# Designing a minibinder for a Mesotoga DUF2442 protein

A lone cysteine sits on a strand of the target, a DUF2442 domain-containing protein from Mesotoga. Around it, strands, helices and loops form the site facing a 76-residue helical minibinder.

Target sequence: MIRIAQAVAAEGLKLKLTFENGVSGTVDFSELATSPLFGPLKNDEFFESVSIVRDGRALAWAEELEICADSLFLRITGKKAEDIFPKTKAAL

Starting binder: QFNFEGMSSEEQFLKVFEKAVRDAAKSKGIDLSEKEVKEFMLKHIEKFEKSWLKNYGNNLLFYQKAKKEIEKILSQ

Every structure and binding effect here is computed, and none is measured. Each trial makes substitutions in the incumbent, the best binder so far.

## The binder's central loop and flanking helices

Trial 1. Consider E49R+Y56L+N58D. Binder Glu49 touches target Phe85 and Thr88, Tyr56 lies against target Leu32, Ile67 and Arg75, and Asn58 hydrogen-bonds to the target backbone at Glu64 and Glu66. Does binding rise, fall or hold?

Result: Predicted binding falls sharply, and no reliable pose emerges. Losing an aromatic ring and placing an acid near two target glutamates are plausible, inseparable causes.

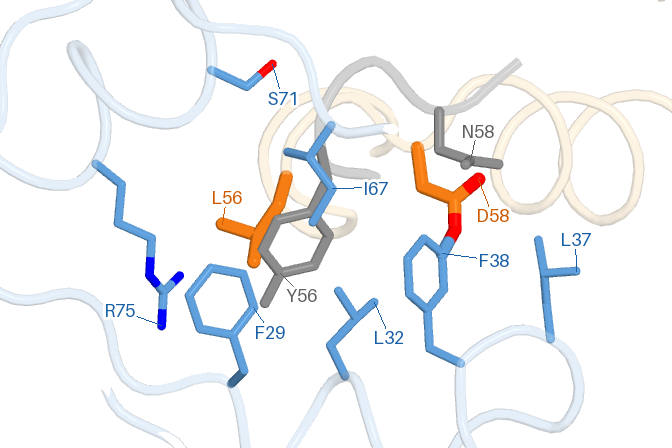
Y56L+N58D near target Leu32, Phe38 and Ile67, with old side chains gray, new ones orange and target residues blue. Dashes in these pictures mark polar contacts in a single prediction; the description keeps to bonds found in a majority of the models.

Trial 2. Binder Leu53, in helix 2, rests against target Ser71, Leu74, Ala81 and Phe85. Following L53S, how does the binder compare with the incumbent?

Result: It is predicted to bind comparably, so the incumbent stays. Serine loses that packing, and its backbone hydrogen bond moves from target Ser71 to Arg75. New contacts from binder Phe13 and Trp52 may compensate.

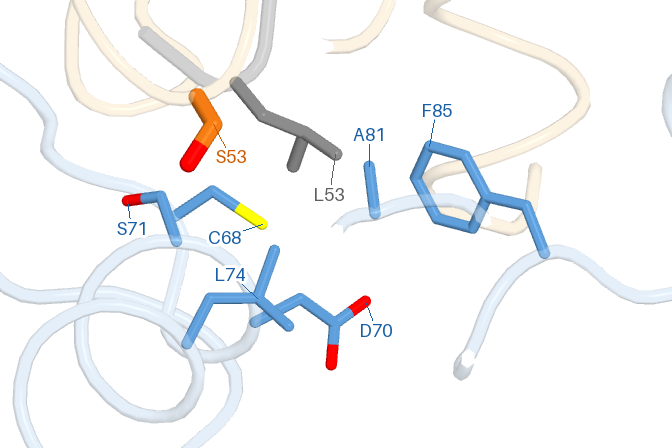
L53S near target Ser71, Leu74, Ala81 and Phe85.

Trial 3. Could L42R+K50R+L53D boost affinity? Binder Leu42 touches target Leu92, Lys50 grazes target Glu82, and Leu53 occupies the patch just described.

Result: No, predicted binding drops steeply, with no dependable pose. Two hydrophobic contacts receive charges, which may be costly to shield from water.

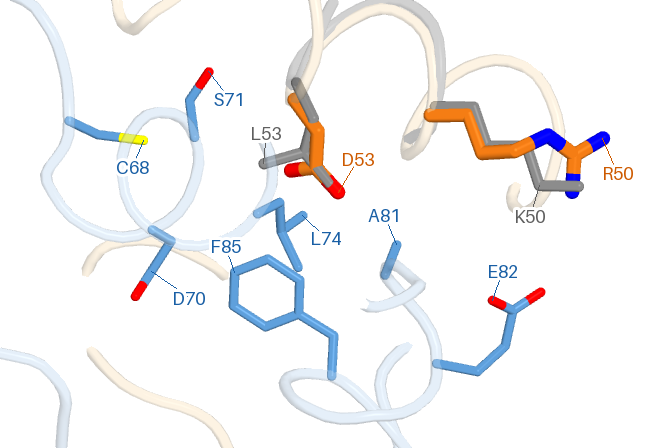
L53D+K50R laid onto the earlier design's pose, near target Asp70, Leu74 and Glu82.

Trial 4. Consider E10I+L14R+N58R. In helix 1, binder Glu10 touches target Phe85, and Leu14 meets target Thr88, Ala91 and Leu92. Asn58 lies against target Phe38 while bonding to the backbone nearby. Does binding rise, fall or hold?

Result: Predicted binding falls greatly, and the binder's placement is uncertain. Arginine may suit neither Leu14's nonpolar surroundings nor Asn58's short-range hydrogen bonds.

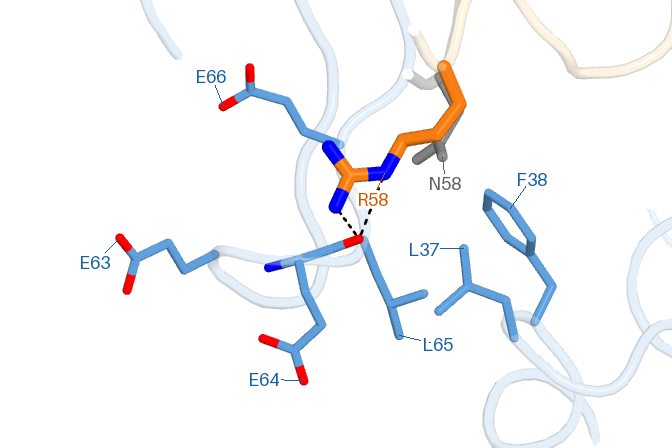
N58R near target Phe38, Glu64 and Glu66.

## Around the target's cysteine

Trial 5. Binder Tyr56 touches target Leu32, Ile67 and Arg75, and pairs its backbone with that of target Cys68. Following Y56F, how does the binder compare?

Result: It is predicted to bind worse. Phenylalanine lacks the hydroxyl but keeps these contacts and adds target Phe29, Ser71 and Leu72, so the contacts do not explain the decline.

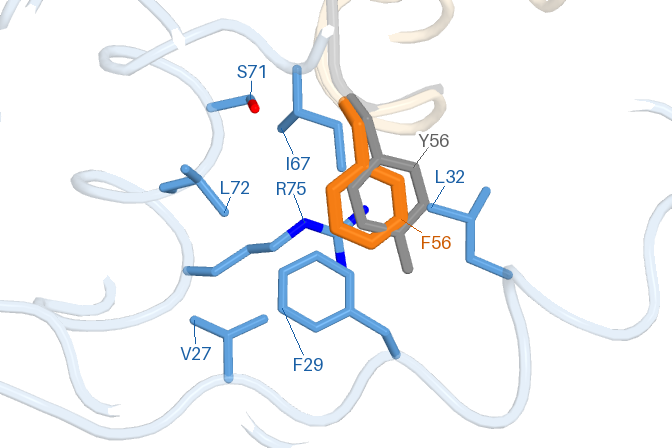
Y56F near target Phe29, Leu32, Ile67 and Leu72.

Trial 6. Could S9E+L53M+L61W boost affinity? Binder Ser9 hydrogen-bonds to target Arg57 and Asp70, Leu53 touches target Leu74, and Leu61, in helix 3, meets target Leu37 and Phe38.

Result: No, predicted binding is far weaker, without a trustworthy pose. Glutamate might repel target Asp70, or tryptophan might crowd the Leu37 patch.

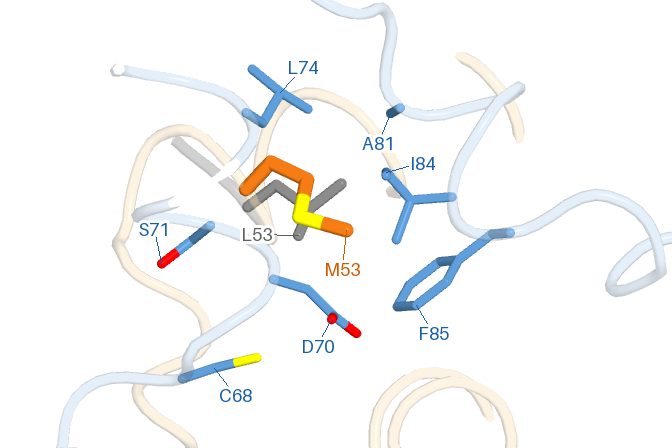
L53M near target Leu74, Ala81 and Phe85.

Trial 7. Consider Y56W, again replacing the binder tyrosine beside target Leu32, Ile67 and Arg75. Does binding rise, fall or hold?

Result: Predicted binding rises, and this design becomes the incumbent. Trp56 keeps those contacts and the Cys68 backbone bond while reaching target Val27, Phe29 and Leu72. Binder Trp52 also gains contact with Cys68. The larger ring probably fills this hydrophobic pocket better and, like tyrosine but unlike phenylalanine, retains a polar group.

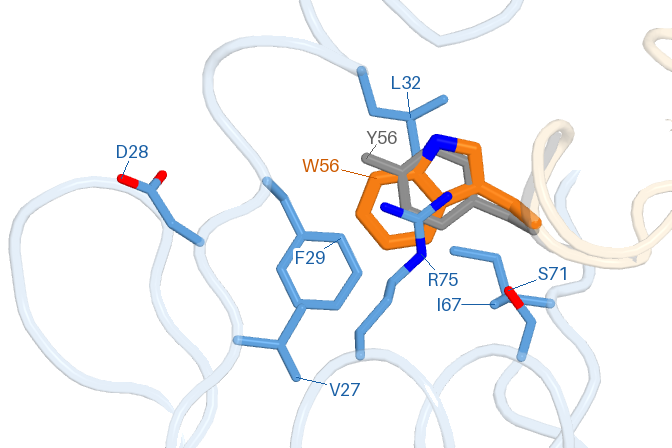
Y56W near target Val27, Phe29, Leu32 and Ile67.

## From the target's Arg54 loop to its C-terminal end

Trial 8. Binder Lys50 now forms a salt bridge with target Glu82. Following K50D, how does the binder compare?

Result: Predicted binding is comparable, and the incumbent stays. Aspartate makes no lasting target contact, suggesting that the bridge contributes little, as is common for charges exposed to water.

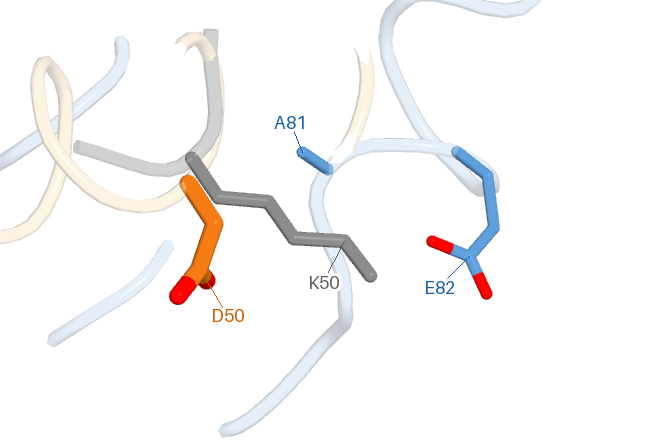
K50D near target Ala81 and Glu82.

Trial 9. Could E5S boost affinity? Binder Glu5, in the N-terminal loop, only brushes target Arg54.

Result: No, binding likely stays level, and serine is not kept. Its contact is equally marginal, so little seems to depend on this side chain.

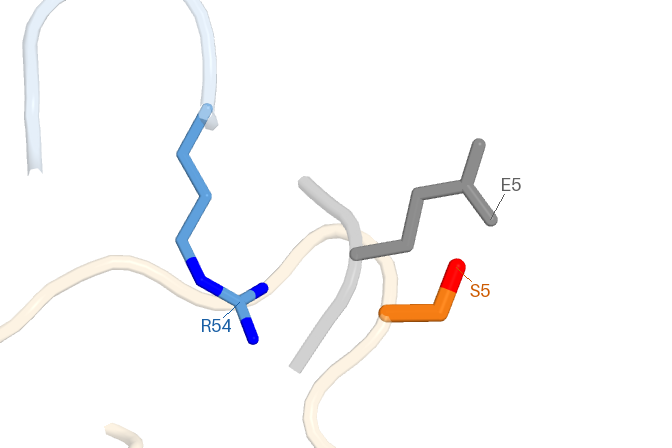
E5S near target Arg54.

Trial 10. Consider L14Y+L53F. Binder Leu14 touches target Leu92, while Leu53 contacts target Asp70, Ser71, Leu74, Ala81 and Phe85. Does binding rise, fall or hold?

Result: Predicted binding holds, leaving the incumbent in place. Tyr14 adds target Ala91 and Phe53 adds target Ile84, but binder Trp52 leaves Cys68. Both rings appear to fit without net benefit.

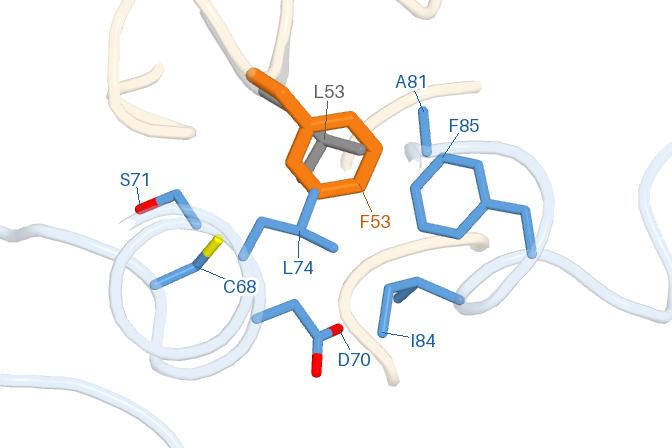
L53F near target Leu74, Ile84 and Phe85.

Trial 11. Binder Glu10 lies against target Phe85 and Thr88, and Met41 against target Leu92. Following E10S+M41V, how does the binder compare?

Result: It is predicted to bind similarly, and neither substitution is kept. Ser10 hydrogen-bonds to target Thr88, perhaps offsetting the shorter Val41's loss of contact.

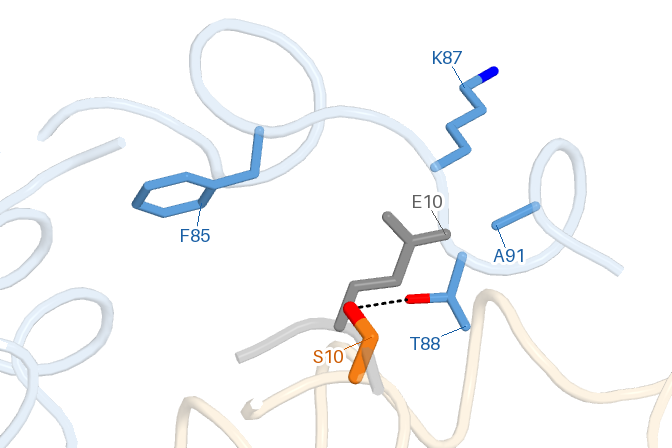
E10S near target Phe85 and Thr88.

Trial 12. Could S8L+W56E boost affinity? Binder Ser8 has no persistent target contact, while Trp56 fills the pocket lined by target Val27, Phe29 and Leu32.

Result: No, predicted binding is much weaker, and no convincing pose remains. Swapping a large ring for an acid in a hydrophobic pocket is the likelier cause, though it is not tested alone.

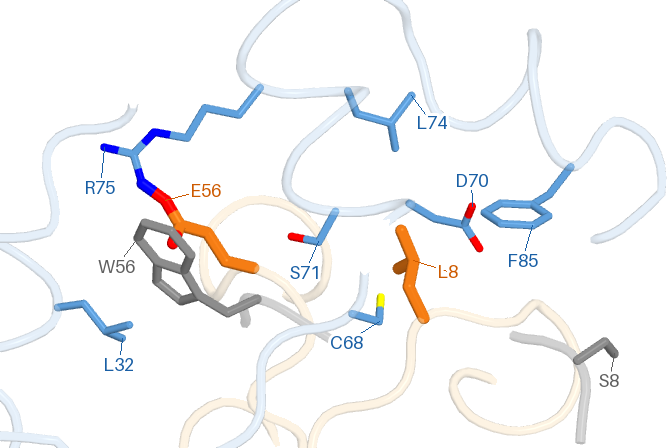
W56E+S8L, with target Leu32, Cys68 and Arg75.

Trial 13. Consider K50R, at the binder lysine that pairs with target Glu82. Does binding rise, fall or hold?

Result: Predicted binding holds, and lysine stays. Arginine keeps the charge but only skims Glu82, again suggesting a dispensable salt bridge.

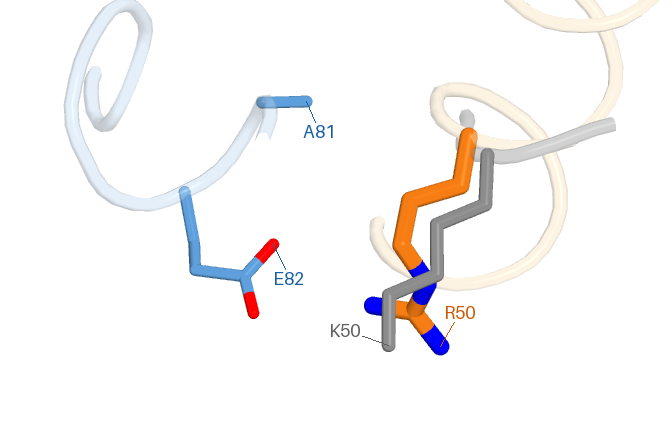
K50R near target Ala81 and Glu82.

Trial 14. Binder Phe4 grazes target Arg54, Glu46 forms a salt bridge with target Lys89, and Glu49 touches target Phe85 and hydrogen-bonds to Thr88. Following F4E+E46W+E49Q, how does the binder compare?

Result: It is predicted to bind better, and all three substitutions enter the incumbent. Glu4 makes a backbone hydrogen bond to target Arg54, Trp46 lies across target Ala81, Glu82 and Lys87, and Gln49 bonds to Thr88, including its backbone. Broad aromatic packing may outweigh the lost bridge, but no substitution can take sole credit.

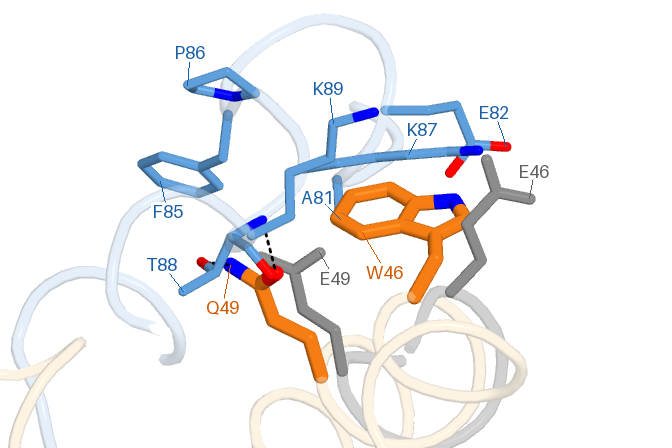
E46W+E49Q near target Ala81, Glu82, Lys87 and Thr88.

## The patches at target Leu37 and Leu92

Trial 15. Could L42W+L61F boost affinity? Binder Leu42 touches target Leu92, and Leu61 touches target Leu37 and Phe38.

Result: No, predicted binding drops greatly. Both rings keep those partners, and Phe61 adds target Leu32 and Ser35, but binder Leu60 loses Leu37. The extra bulk may disturb the fit.

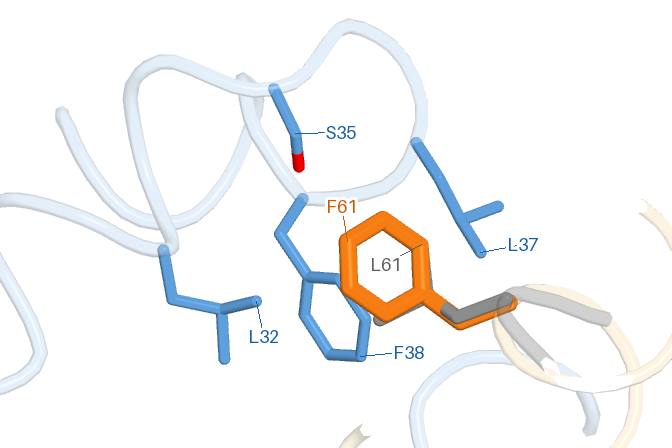
L61F near target Leu32, Ser35, Leu37 and Phe38.

Trial 16. Consider L14F+L42R+L53E. Binder Leu14 and Leu42 both meet target Leu92, while Leu53 touches target Asp70 and Leu74. Does binding rise, fall or hold?

Result: Predicted binding falls steeply. Phe14 shifts to target Lys87, Arg42 scarcely reaches Leu92, and Glu53 bonds to the backbone of target Ala81. Binder Trp56 loses its Cys68 backbone bond, suggesting that the disruption spreads to the central loop.

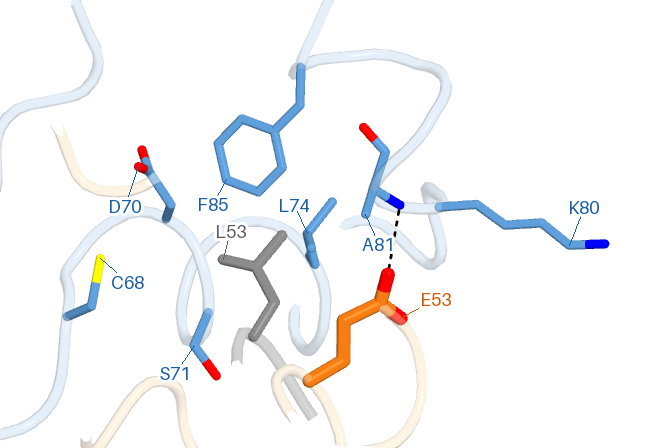
L53E near target Asp70, Leu74 and Ala81.

Trial 17. Binder Gln12 brushes target Arg54 and Glu66, Leu42 touches target Leu92, and Leu61 covers target Leu37 and Phe38. Following Q12Y+L42I+L61Q, how does the binder compare?

Result: It is predicted to bind far worse. Tyr12 settles against Arg54 and Ile42 retains Leu92, but Gln61 makes only glancing contacts. Losing that hydrophobic packing is a plausible cause.

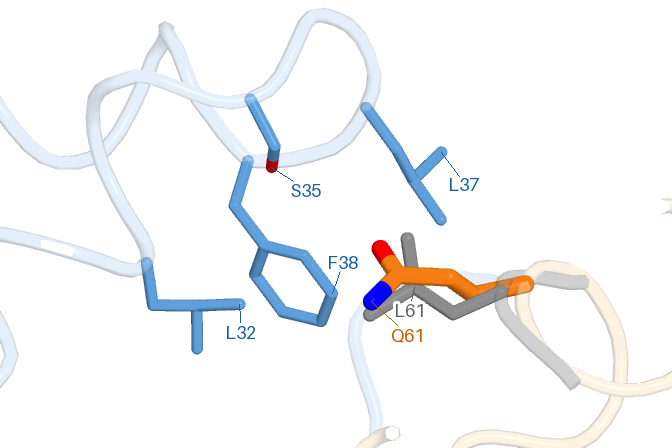
L61Q near target Leu37 and Phe38.

Trial 18. Could I45V+Q49R boost affinity? Binder Ile45 touches target Thr88 and Leu92, and Gln49 hydrogen-bonds to Thr88.

Result: Yes, predicted binding improves, and both substitutions are kept. Val45 retains only Leu92, and Arg49 has no stable target contact, so local contacts do not explain the gain. A shift elsewhere may help: binder Met7 and Ser8 now engage target Arg54, and Ser9 bonds to target Glu66, although other contacts nearby are lost.

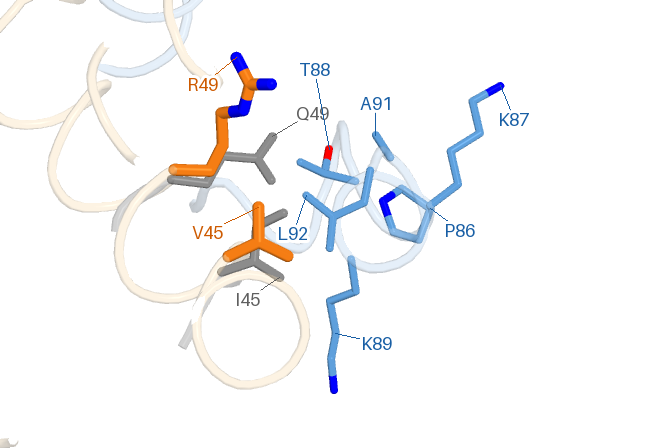
I45V+Q49R near target Thr88, Lys89 and Leu92.

## What the target wants

The best design carries F4E+I45V+E46W+Q49R+Y56W, with position 49 originally glutamate. It is predicted to bind far better than the start, with a confidently modelled interface.

Final binder: QFNEEGMSSEEQFLKVFEKAVRDAAKSKGIDLSEKEVKEFMLKHVWKFRKSWLKNWGNNLLFYQKAKKEIEKILSQ

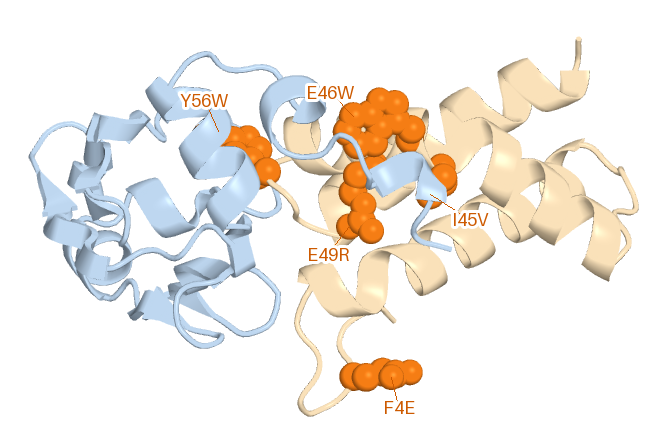
The final complex, with the target pale blue, the binder pale orange and side chains that differ from the start as orange spheres.

The predictions most clearly favor tryptophan at binder position 56, filling the pocket of target Val27, Phe29, Leu32, Ile67 and Leu72 while its backbone pairs with Cys68. Beside it, they favor keeping Asn58 for hydrogen bonds to the target backbone, and Leu60 and Leu61 against target Leu37.

At the target's C-terminal end, they favor nonpolar side chains at binder positions 14, 42 and 45 around Leu92, and Trp46 across Ala81, Glu82, Phe85 and Lys89. Binder residues 7 to 9 hold target Arg54 and Glu66, largely through backbone hydrogen bonds. Positions 5 and 50 appear permissive, and 53 tolerates serine or phenylalanine.

The predictions argue against phenylalanine at binder position 56. More tentatively, since the evidence comes from combined substitutions, they disfavor charges at 14, 42, 53, 56 and 58, and aromatic or polar replacements for Leu61.